The binder covers a patch of heme oxygenase where a partly hydrophobic helix runs beside an extended loop. The helix offers side chains to nestle against, while the loop offers both nonpolar surface and backbone groups available for hydrogen bonds. The binder itself is a helical minibinder of 75 residues.

Target sequence: MLDIKELTKEVHTNAERQEFVKTLMSGFINPKHYAIFLYNQLICYSTVERYAIDNGLFKDTEGLQRAEHIHYDVKTLWPSDNPPLITQSTADYCKHVDSIKEDPQKLYCHIYARHLGDLSGGQMIKRKTPGPNRYYQFKDGQVKEWKNIVRERINGYLNVYQHTIVPETKLVFEYATRLFAEMKEIEPYLDSLIRVLEGKGGSGSTMPEENKAPSNVGQVMTSEYIEKNPLEQ

Starting binder sequence: MSENRKYSAEEFEELIEALAKEKVPYKLARIILEQVAVASAGGGEELREILEKALREHPDNPDLRRAVREVLKRI

Folding the sequences together gives this model.
């Protein structure tokens, strides 16, 4: 039988070998650098999860949803009202996900690549990263069951729609590779960029309680928002 | 949902100076400037004045100058 893990092994391995992954696993990532990474993840997850929910793709796996947990982690690490940097890969990714918003087969490839990865590899990463790490926390006793459900569902799609599922899944890992490369690219400039991007409110002050449903955070800083605003007149 | 967080004109100028000091490469500088310009409290005319000032003040920084000119084309 076809196995999506084997069919996407090369792009998955390439993403895991990015230099930024070493930084995540180091135990010493700058908390603001990590917050920039998490903010980009928040935007990606908010976009995917909005459409996945609309298509019923979290049935029996609702606890996989990450956006509210990532939002909590970002606000803890980046208390400023000024948002972190959004990368080009995040803008491009969200534009792509918008284009497949009514395609449950393609959308599920993103759940496979992102949420299953979090269930599996995230357990090692959370021991190394700063902050509350709610992004990588899942209800005990559910992880094995949710892994099995996700694997069964993606392989079910794969057996019928191989020509769609394999390319789309590879694309998700390629976007992850791009984001990791971008996170490494900003590293030399972090001190200056963080100071300017956070502004004066970033001195450790707790942000107001803006832990509302994350449905609106990604919209403010998505590719749609960026493309609609005045610079593109 | 946030009502557009707005950077002040001073914060926008500080960003430009940080990009110049760190000699940020063209592609990264452009993305940062575009993001902050969209979130700026200033209108297009005020942003244009700030960006044009940056061109006068940083003649020896080709990456920044290229990024600023690309942003100017869009406002």

At the start, the binder's first helix meets target Tyr189, Ser192 and Val196, and its second helix spans target Ile186, Leu193 and the loop from Pro84 to Ile86. All structures and binding outcomes here are computed predictions, with no affinity measurements behind them. Each round is made from and compared with the reference, the best design so far, and every change is in the binder.

## Round 1: Gln35→Val

Gln35, in the second helix, hydrogen-bonds to the backbone of target Pro84 and Ile86 and rests against Leu85. Valine is expected to reduce affinity, and the variant cannot be placed reliably on the target. A short nonpolar side chain has no way to replace the bonds of an amide, which probably explains the loss.

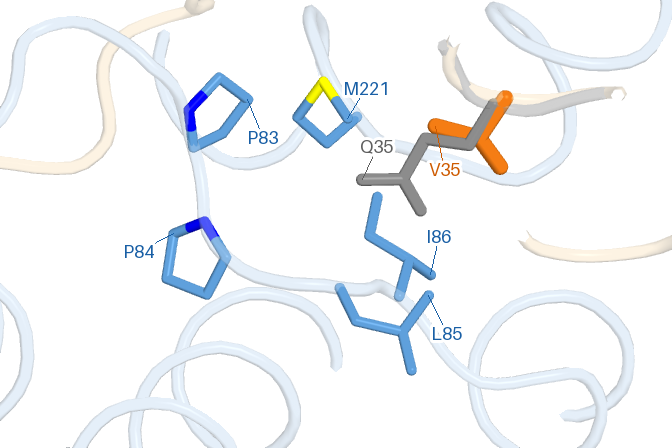
Gln35→Val laid onto the earlier pose near target Pro84, Leu85 and Ile86, with the old side chain gray, the new one orange and target residues blue. Throughout, dashed lines are the polar contacts of just the one model drawn; only those that persist from model to model count as bonds in the text.

## Round 2: Ala18→Ile

Ala18, in the first helix, only grazes target Ser192. Isoleucine is expected to enhance affinity greatly, and this variant becomes the reference. The binder shifts, and Ile18 lies against both Ser192 and Val196. The larger hydrophobic side chain likely fills space that alanine leaves open along the target helix.

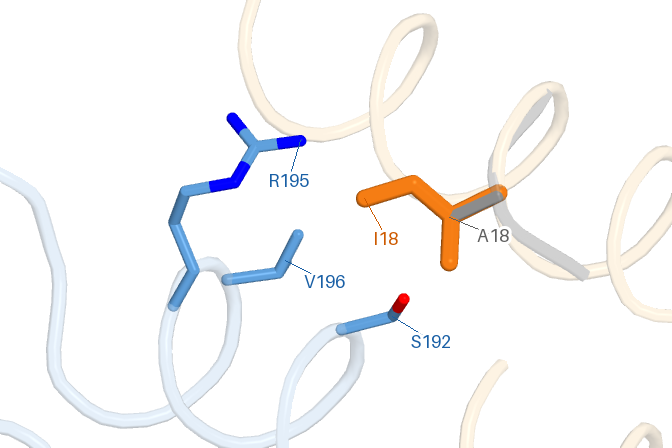
Ala18→Ile beside target Ser192, Arg195 and Val196, with the old binder laid onto the new pose.

## Round 3: Lys6→Arg + Ile32→Lys

Lys6, in the N-terminal loop, touches target Asp81 and Asn82 and hydrogen-bonds to the Asp81 backbone. Ile32, in the second helix, sits against target Leu85 and Leu193. Together the changes are expected to reduce affinity sharply, and no dependable binding arrangement emerges. Burying a charge between leucines is a plausible cause, although the two effects cannot be separated.

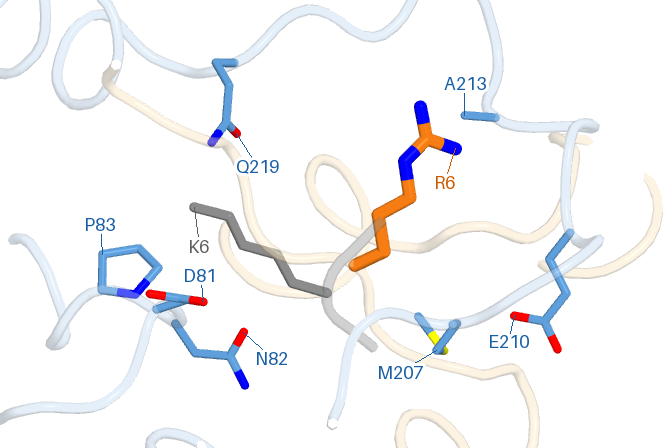
Lys6→Arg laid onto the earlier pose near target Asp81, Asn82 and Pro83.

## Round 4: Tyr7→His

Tyr7, also in the N-terminal loop, contacts target Asn82 and Leu197 and hydrogen-bonds to the Leu197 backbone. With histidine, affinity is expected to fall. His7 touches the same residues but lacks the hydrogen bond, and binder Lys6 no longer rests against target Asp81 in the shifted pose. The smaller ring may lack the necessary reach.

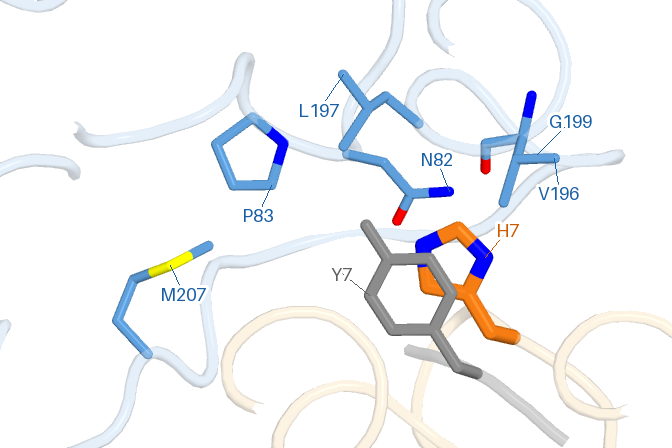
Tyr7→His near target Asn82, Val196 and Leu197.

## Round 5: Gln35→Leu

In the reference, Gln35 still bonds to the backbone of target Pro84 and Ile86 while touching Leu85. Leucine is expected to reduce affinity greatly, and leaves the binder's placement uncertain. It is closer to glutamine in size than valine is, so the two results together suggest that this site needs hydrogen bonding as well as bulk.

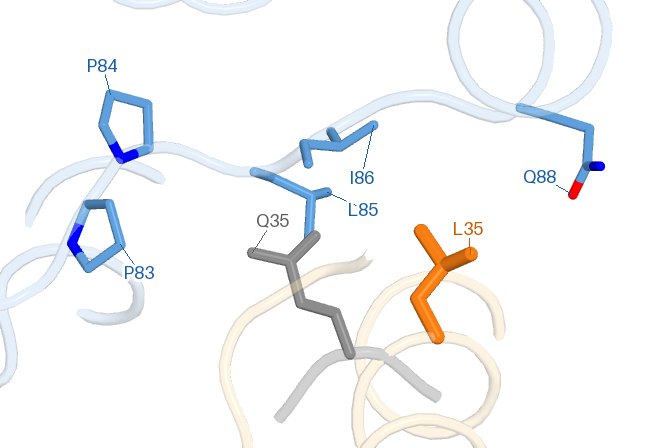
Gln35→Leu beside target Pro84, Leu85 and Ile86.

## Round 6: Gly44→Leu

Gly44 lies in the third helix and has no lasting contact with the target. Leucine is expected to leave affinity about the same, so the reference stands. Although the pose moves, Leu44 finds no partner either. Added hydrophobic bulk presumably offers little when it has nothing to cover.

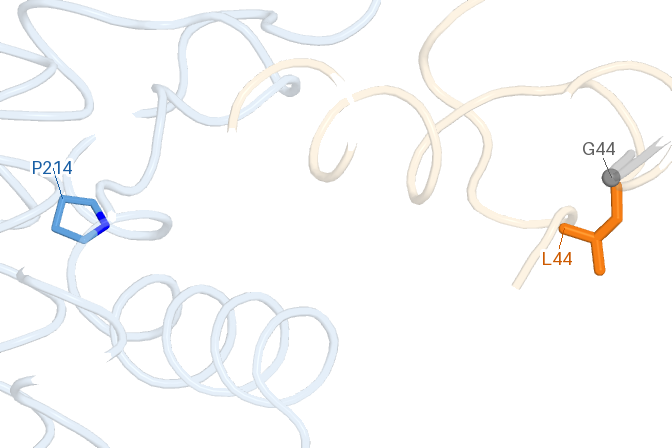
Gly44→Leu with target Pro214.

## Round 7: Gly42→Ala

Gly42, in the loop between the second and third helices, makes no persistent target contact. Adding a methyl group is expected to reduce affinity. Ala42 also stays clear of the target, but the binder shifts, losing the Lys6 packing against target Asp81 and the Glu22 hydrogen bond to target Ser192. Glycine may permit a turn that alanine strains, an indirect effect the contacts cannot establish.

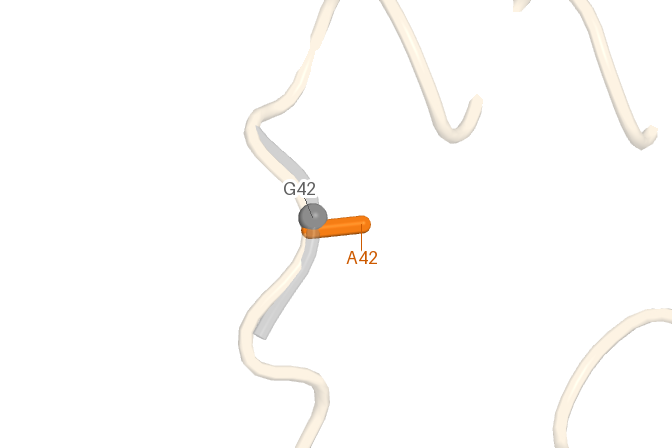
Gly42→Ala with the old binder laid onto the new pose and no target residue near enough to draw.

## Round 8: Arg5→Ile

Arg5, in the N-terminal loop, has no regular partner on the target. Predicted affinity is essentially unchanged with isoleucine, and arginine stays. Ile5 is likewise unengaged. As the pose adjusts, binder Ile31 meets target Leu85 while Lys6 loses its packing against target Asp81, and these differences may offset each other.

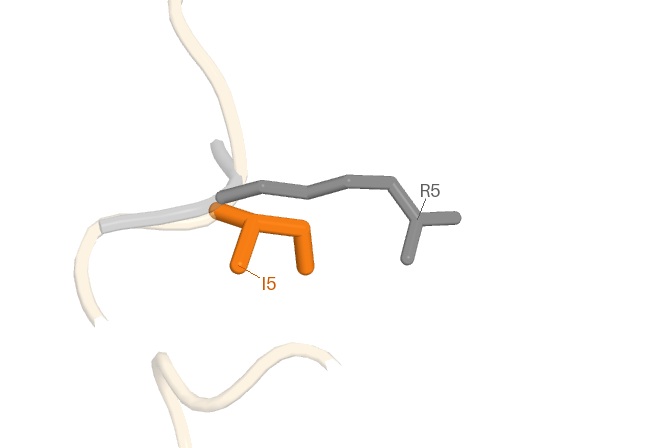
Arg5→Ile with the old binder laid onto the new pose and no target residue within drawing range.

## Round 9: Tyr7→Arg

Tyr7 bridges target Asn82 and Leu197, with a hydrogen bond to the latter's backbone. Arginine here is expected to reduce affinity. It keeps those contacts and even adds a bond to the backbone of target Val196, but the binder moves, losing the packing of Lys6 against target Asp81 and Asn82 and of Ile32 against target Leu85. A flexible, charged chain seems a poor substitute for the rigid ring.

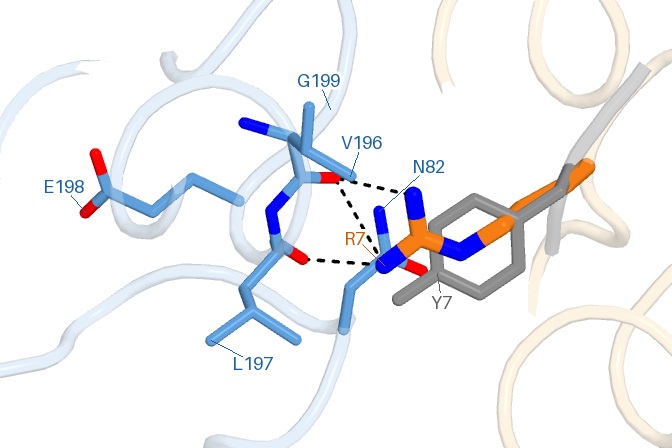
Tyr7→Arg near target Asn82, Val196 and Leu197, with the old binder laid onto the new pose.

## Round 10: Arg5→Lys

This change keeps the positive charge of Arg5, which has no stable target contact. No appreciable difference in affinity is expected, and the reference is retained. In a shifted pose, Lys5 brushes target Asp81 and Asn82, while binder Lys6 stops nestling against them. Position 5 appears tolerant of quite different side chains.

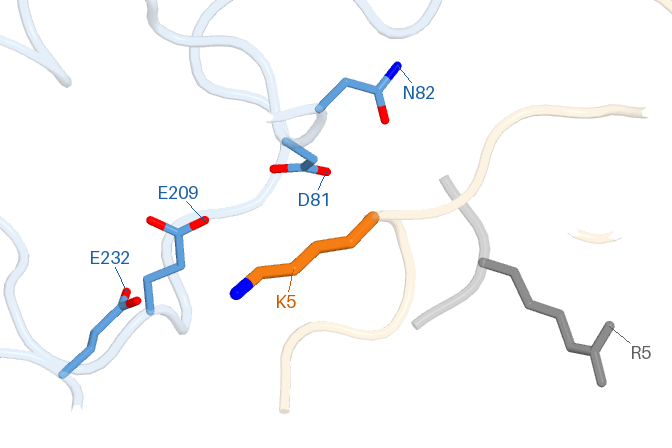
Arg5→Lys near target Asp81 and Asn82, with the old binder laid onto the new pose.

## Round 11: Ile18→Glu

Ile18 covers target Ser192 and Val196. Replacing it with glutamate is expected to reduce affinity. Glu18 still touches both, and adds a hydrogen bond to Ser192 and a salt bridge to target Arg195. The binder shifts, bringing Arg5 against target Gly202 but costing Lys6 and Ile32 some packing. The new polar bonds probably fail to repay the cost of stripping water from a carboxylate beside Val196.

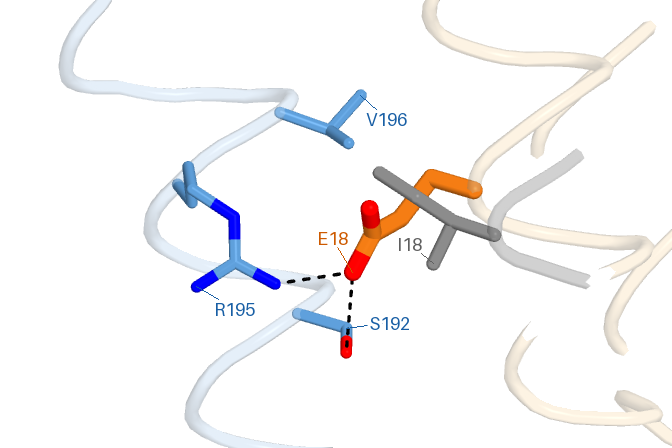
Ile18→Glu beside target Ser192, Arg195 and Val196.

## Round 12: Ile32→Ala + Leu47→Asn

Ile32 contacts target Leu85 and Leu193, whereas Leu47, in the third helix, has no steady partner on the target. The pair is expected to enhance affinity greatly, and both changes enter the reference. Ala32 only skims Leu85, and Asn47 remains off the interface. In the new pose, however, binder Leu28 reaches target Leu193 and binder Ile31 reaches target Leu85. A smaller residue at 32 may let its neighbours settle in, but neither change can be credited alone.

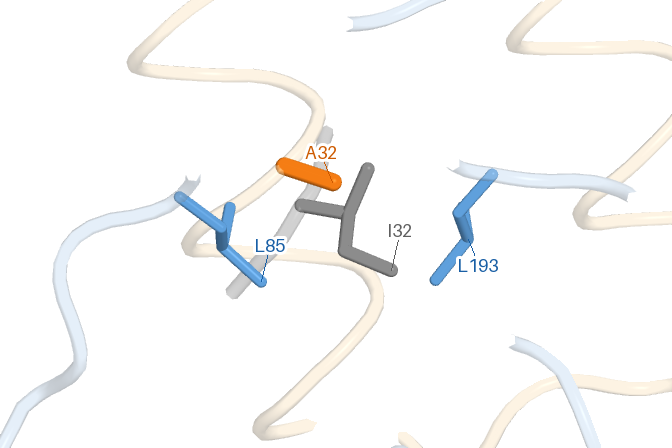
Ile32→Ala beside target Leu85 and Leu193.

## Round 13: Ser2→Thr + Glu11→Trp

Ser2, near the N-terminus, does not engage the target, and Glu11, in the first helix, lightly touches target Val196, Gly199 and Lys200. A large reduction in affinity is expected from this pair. Thr2 stays free, while Trp11 presses against those residues and target Gly201. The binder moves, and Tyr7 loses its packing against target Leu197. The bulky indole may displace a more valuable contact, though its effect is not isolated.

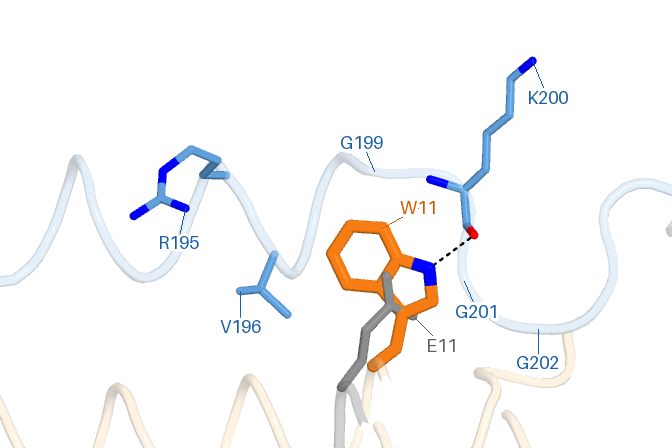
Glu11→Trp near target Val196, Gly199, Lys200 and Gly201.

## Round 14: Val38→Ala

Val38, in the second helix, has no sustained target contact in the current reference. Trimming it to alanine is expected to make little difference to affinity, and valine is kept. The pose shifts, but Ala38 gains no partner, which suggests that the side chain contributes little in this setting.

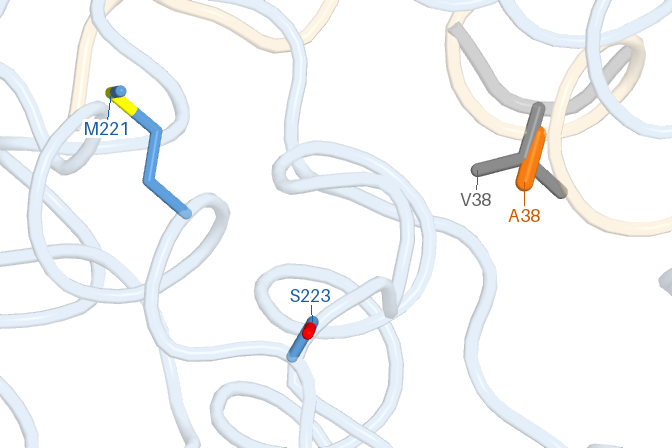
Val38→Ala near target Met221 and Ser223.

## Round 15: Tyr7→Arg

The change from round 9 is now made alongside Ala32 and Asn47. Tyr7 still touches target Asn82 and Leu197 and bonds to the Leu197 backbone. This time arginine is expected to reduce affinity greatly. Again the pose moves, and Arg7 preserves those contacts while adding a bond to the target Val196 backbone. The contacts do not explain the loss, but its recurrence supports a preference for tyrosine.

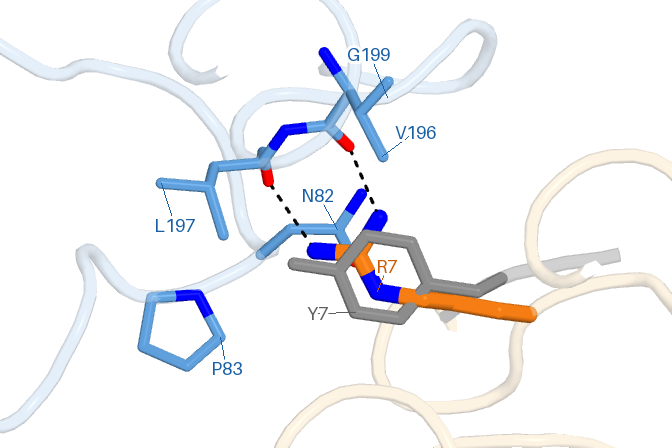
Tyr7→Arg near target Asn82, Pro83, Val196 and Leu197.

## Round 16: Ala39→Leu

Ala39 sits toward the end of the second helix without a consistent target contact. Leucine is expected to enhance affinity and is carried into the reference. Leu39 reaches target Pro83, Met207 and Ile226, and the adjusted pose lets binder Glu34 hydrogen-bond to target Thr222 and the backbone of Ser223. The gain likely comes from covering this nonpolar cluster, perhaps helped by the new bonds.

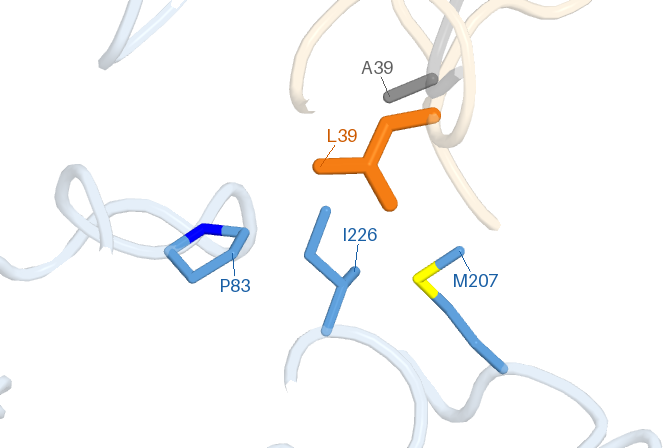
Ala39→Leu among target Pro83, Met207 and Ile226.

## Round 17: Tyr7→Met

Tyr7 retains its contacts with target Asn82 and Leu197, including the backbone hydrogen bond. Methionine is expected to reduce affinity. Met7 leans on target Val196 instead, and the shifted binder loses the Glu34 contacts with target Met221 and Thr222. Hydrophobic character alone apparently cannot replace tyrosine's combination of shape and hydrogen bonding.

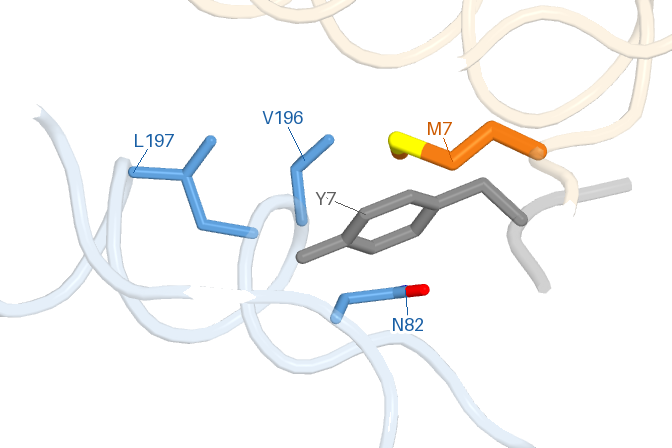
Tyr7→Met near target Asn82, Val196 and Leu197.

## Round 18: Ile31→Phe

Ile31, in the second helix, rests on target Leu85. Affinity is expected to drop steeply with phenylalanine. The ring lies against target Thr87 and Gln88 instead, and as the pose changes, binder Glu34 loses its hold on target Met221 and Thr222. Phenylalanine is probably too large for the space beside Leu85 and pushes the helix out of position.

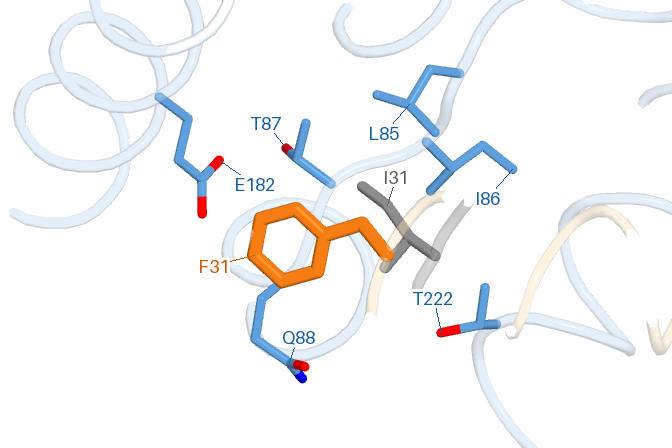
Ile31→Phe near target Leu85, Thr87 and Gln88.

## The resulting interface

The best design of the series is the reference from round 16. It carries Ala18→Ile + Ile32→Ala + Ala39→Leu + Leu47→Asn and is predicted to bind far more strongly than the starting design.

Final binder sequence: MSENRKYSAEEFEELIEILAKEKVPYKLARIALEQVAVLSAGGGEENREILEKALREHPDNPDLRRAVREVLKRI

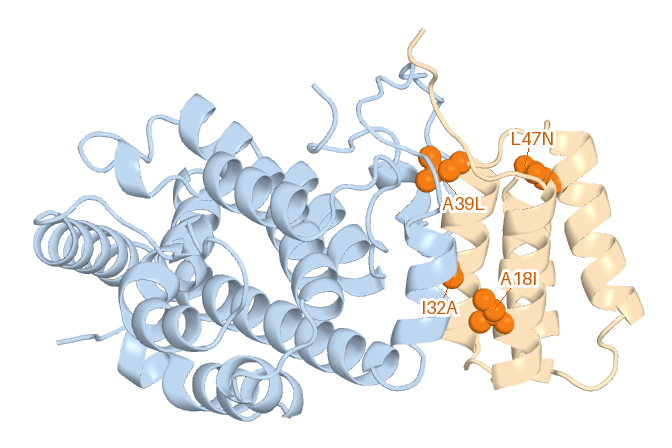
The whole final complex, with the target pale blue, the binder pale orange and side chains that differ from the start as orange spheres.

In this confidently modelled complex, binder Glu14, Leu15 and Ile18 gather around target Val196, while binder Glu22, Val24, Pro25 and Leu28 surround target Tyr189. The second helix follows the target loop around Leu85 and, through Glu34, reaches target Met221 to Ser223.

The predictions favor medium-sized aliphatic side chains where the target offers nonpolar surface: isoleucine at binder position 18 against Val196, isoleucine at 31 against Leu85, and leucine at 39 against Pro83, Met207 and Ile226. Where the target exposes backbone, they favor glutamine at 35 and tyrosine at 7, each combining close packing with hydrogen bonding. They also prefer glycine to alanine at 42, and favor alanine at 32 with asparagine at 47, known only as a pair. Positions 5, 38 and 44 tolerate the changes tried.

The predictions argue against nonpolar replacements for Gln35, a carboxylate at 18 and an aromatic ring at 31. Lysine at 32 and tryptophan at 11 are also suspect, though each appears only with another change. As Arg7 and Glu18 show, extra polar bonds need not raise predicted affinity when they replace a side chain that already fits the surface.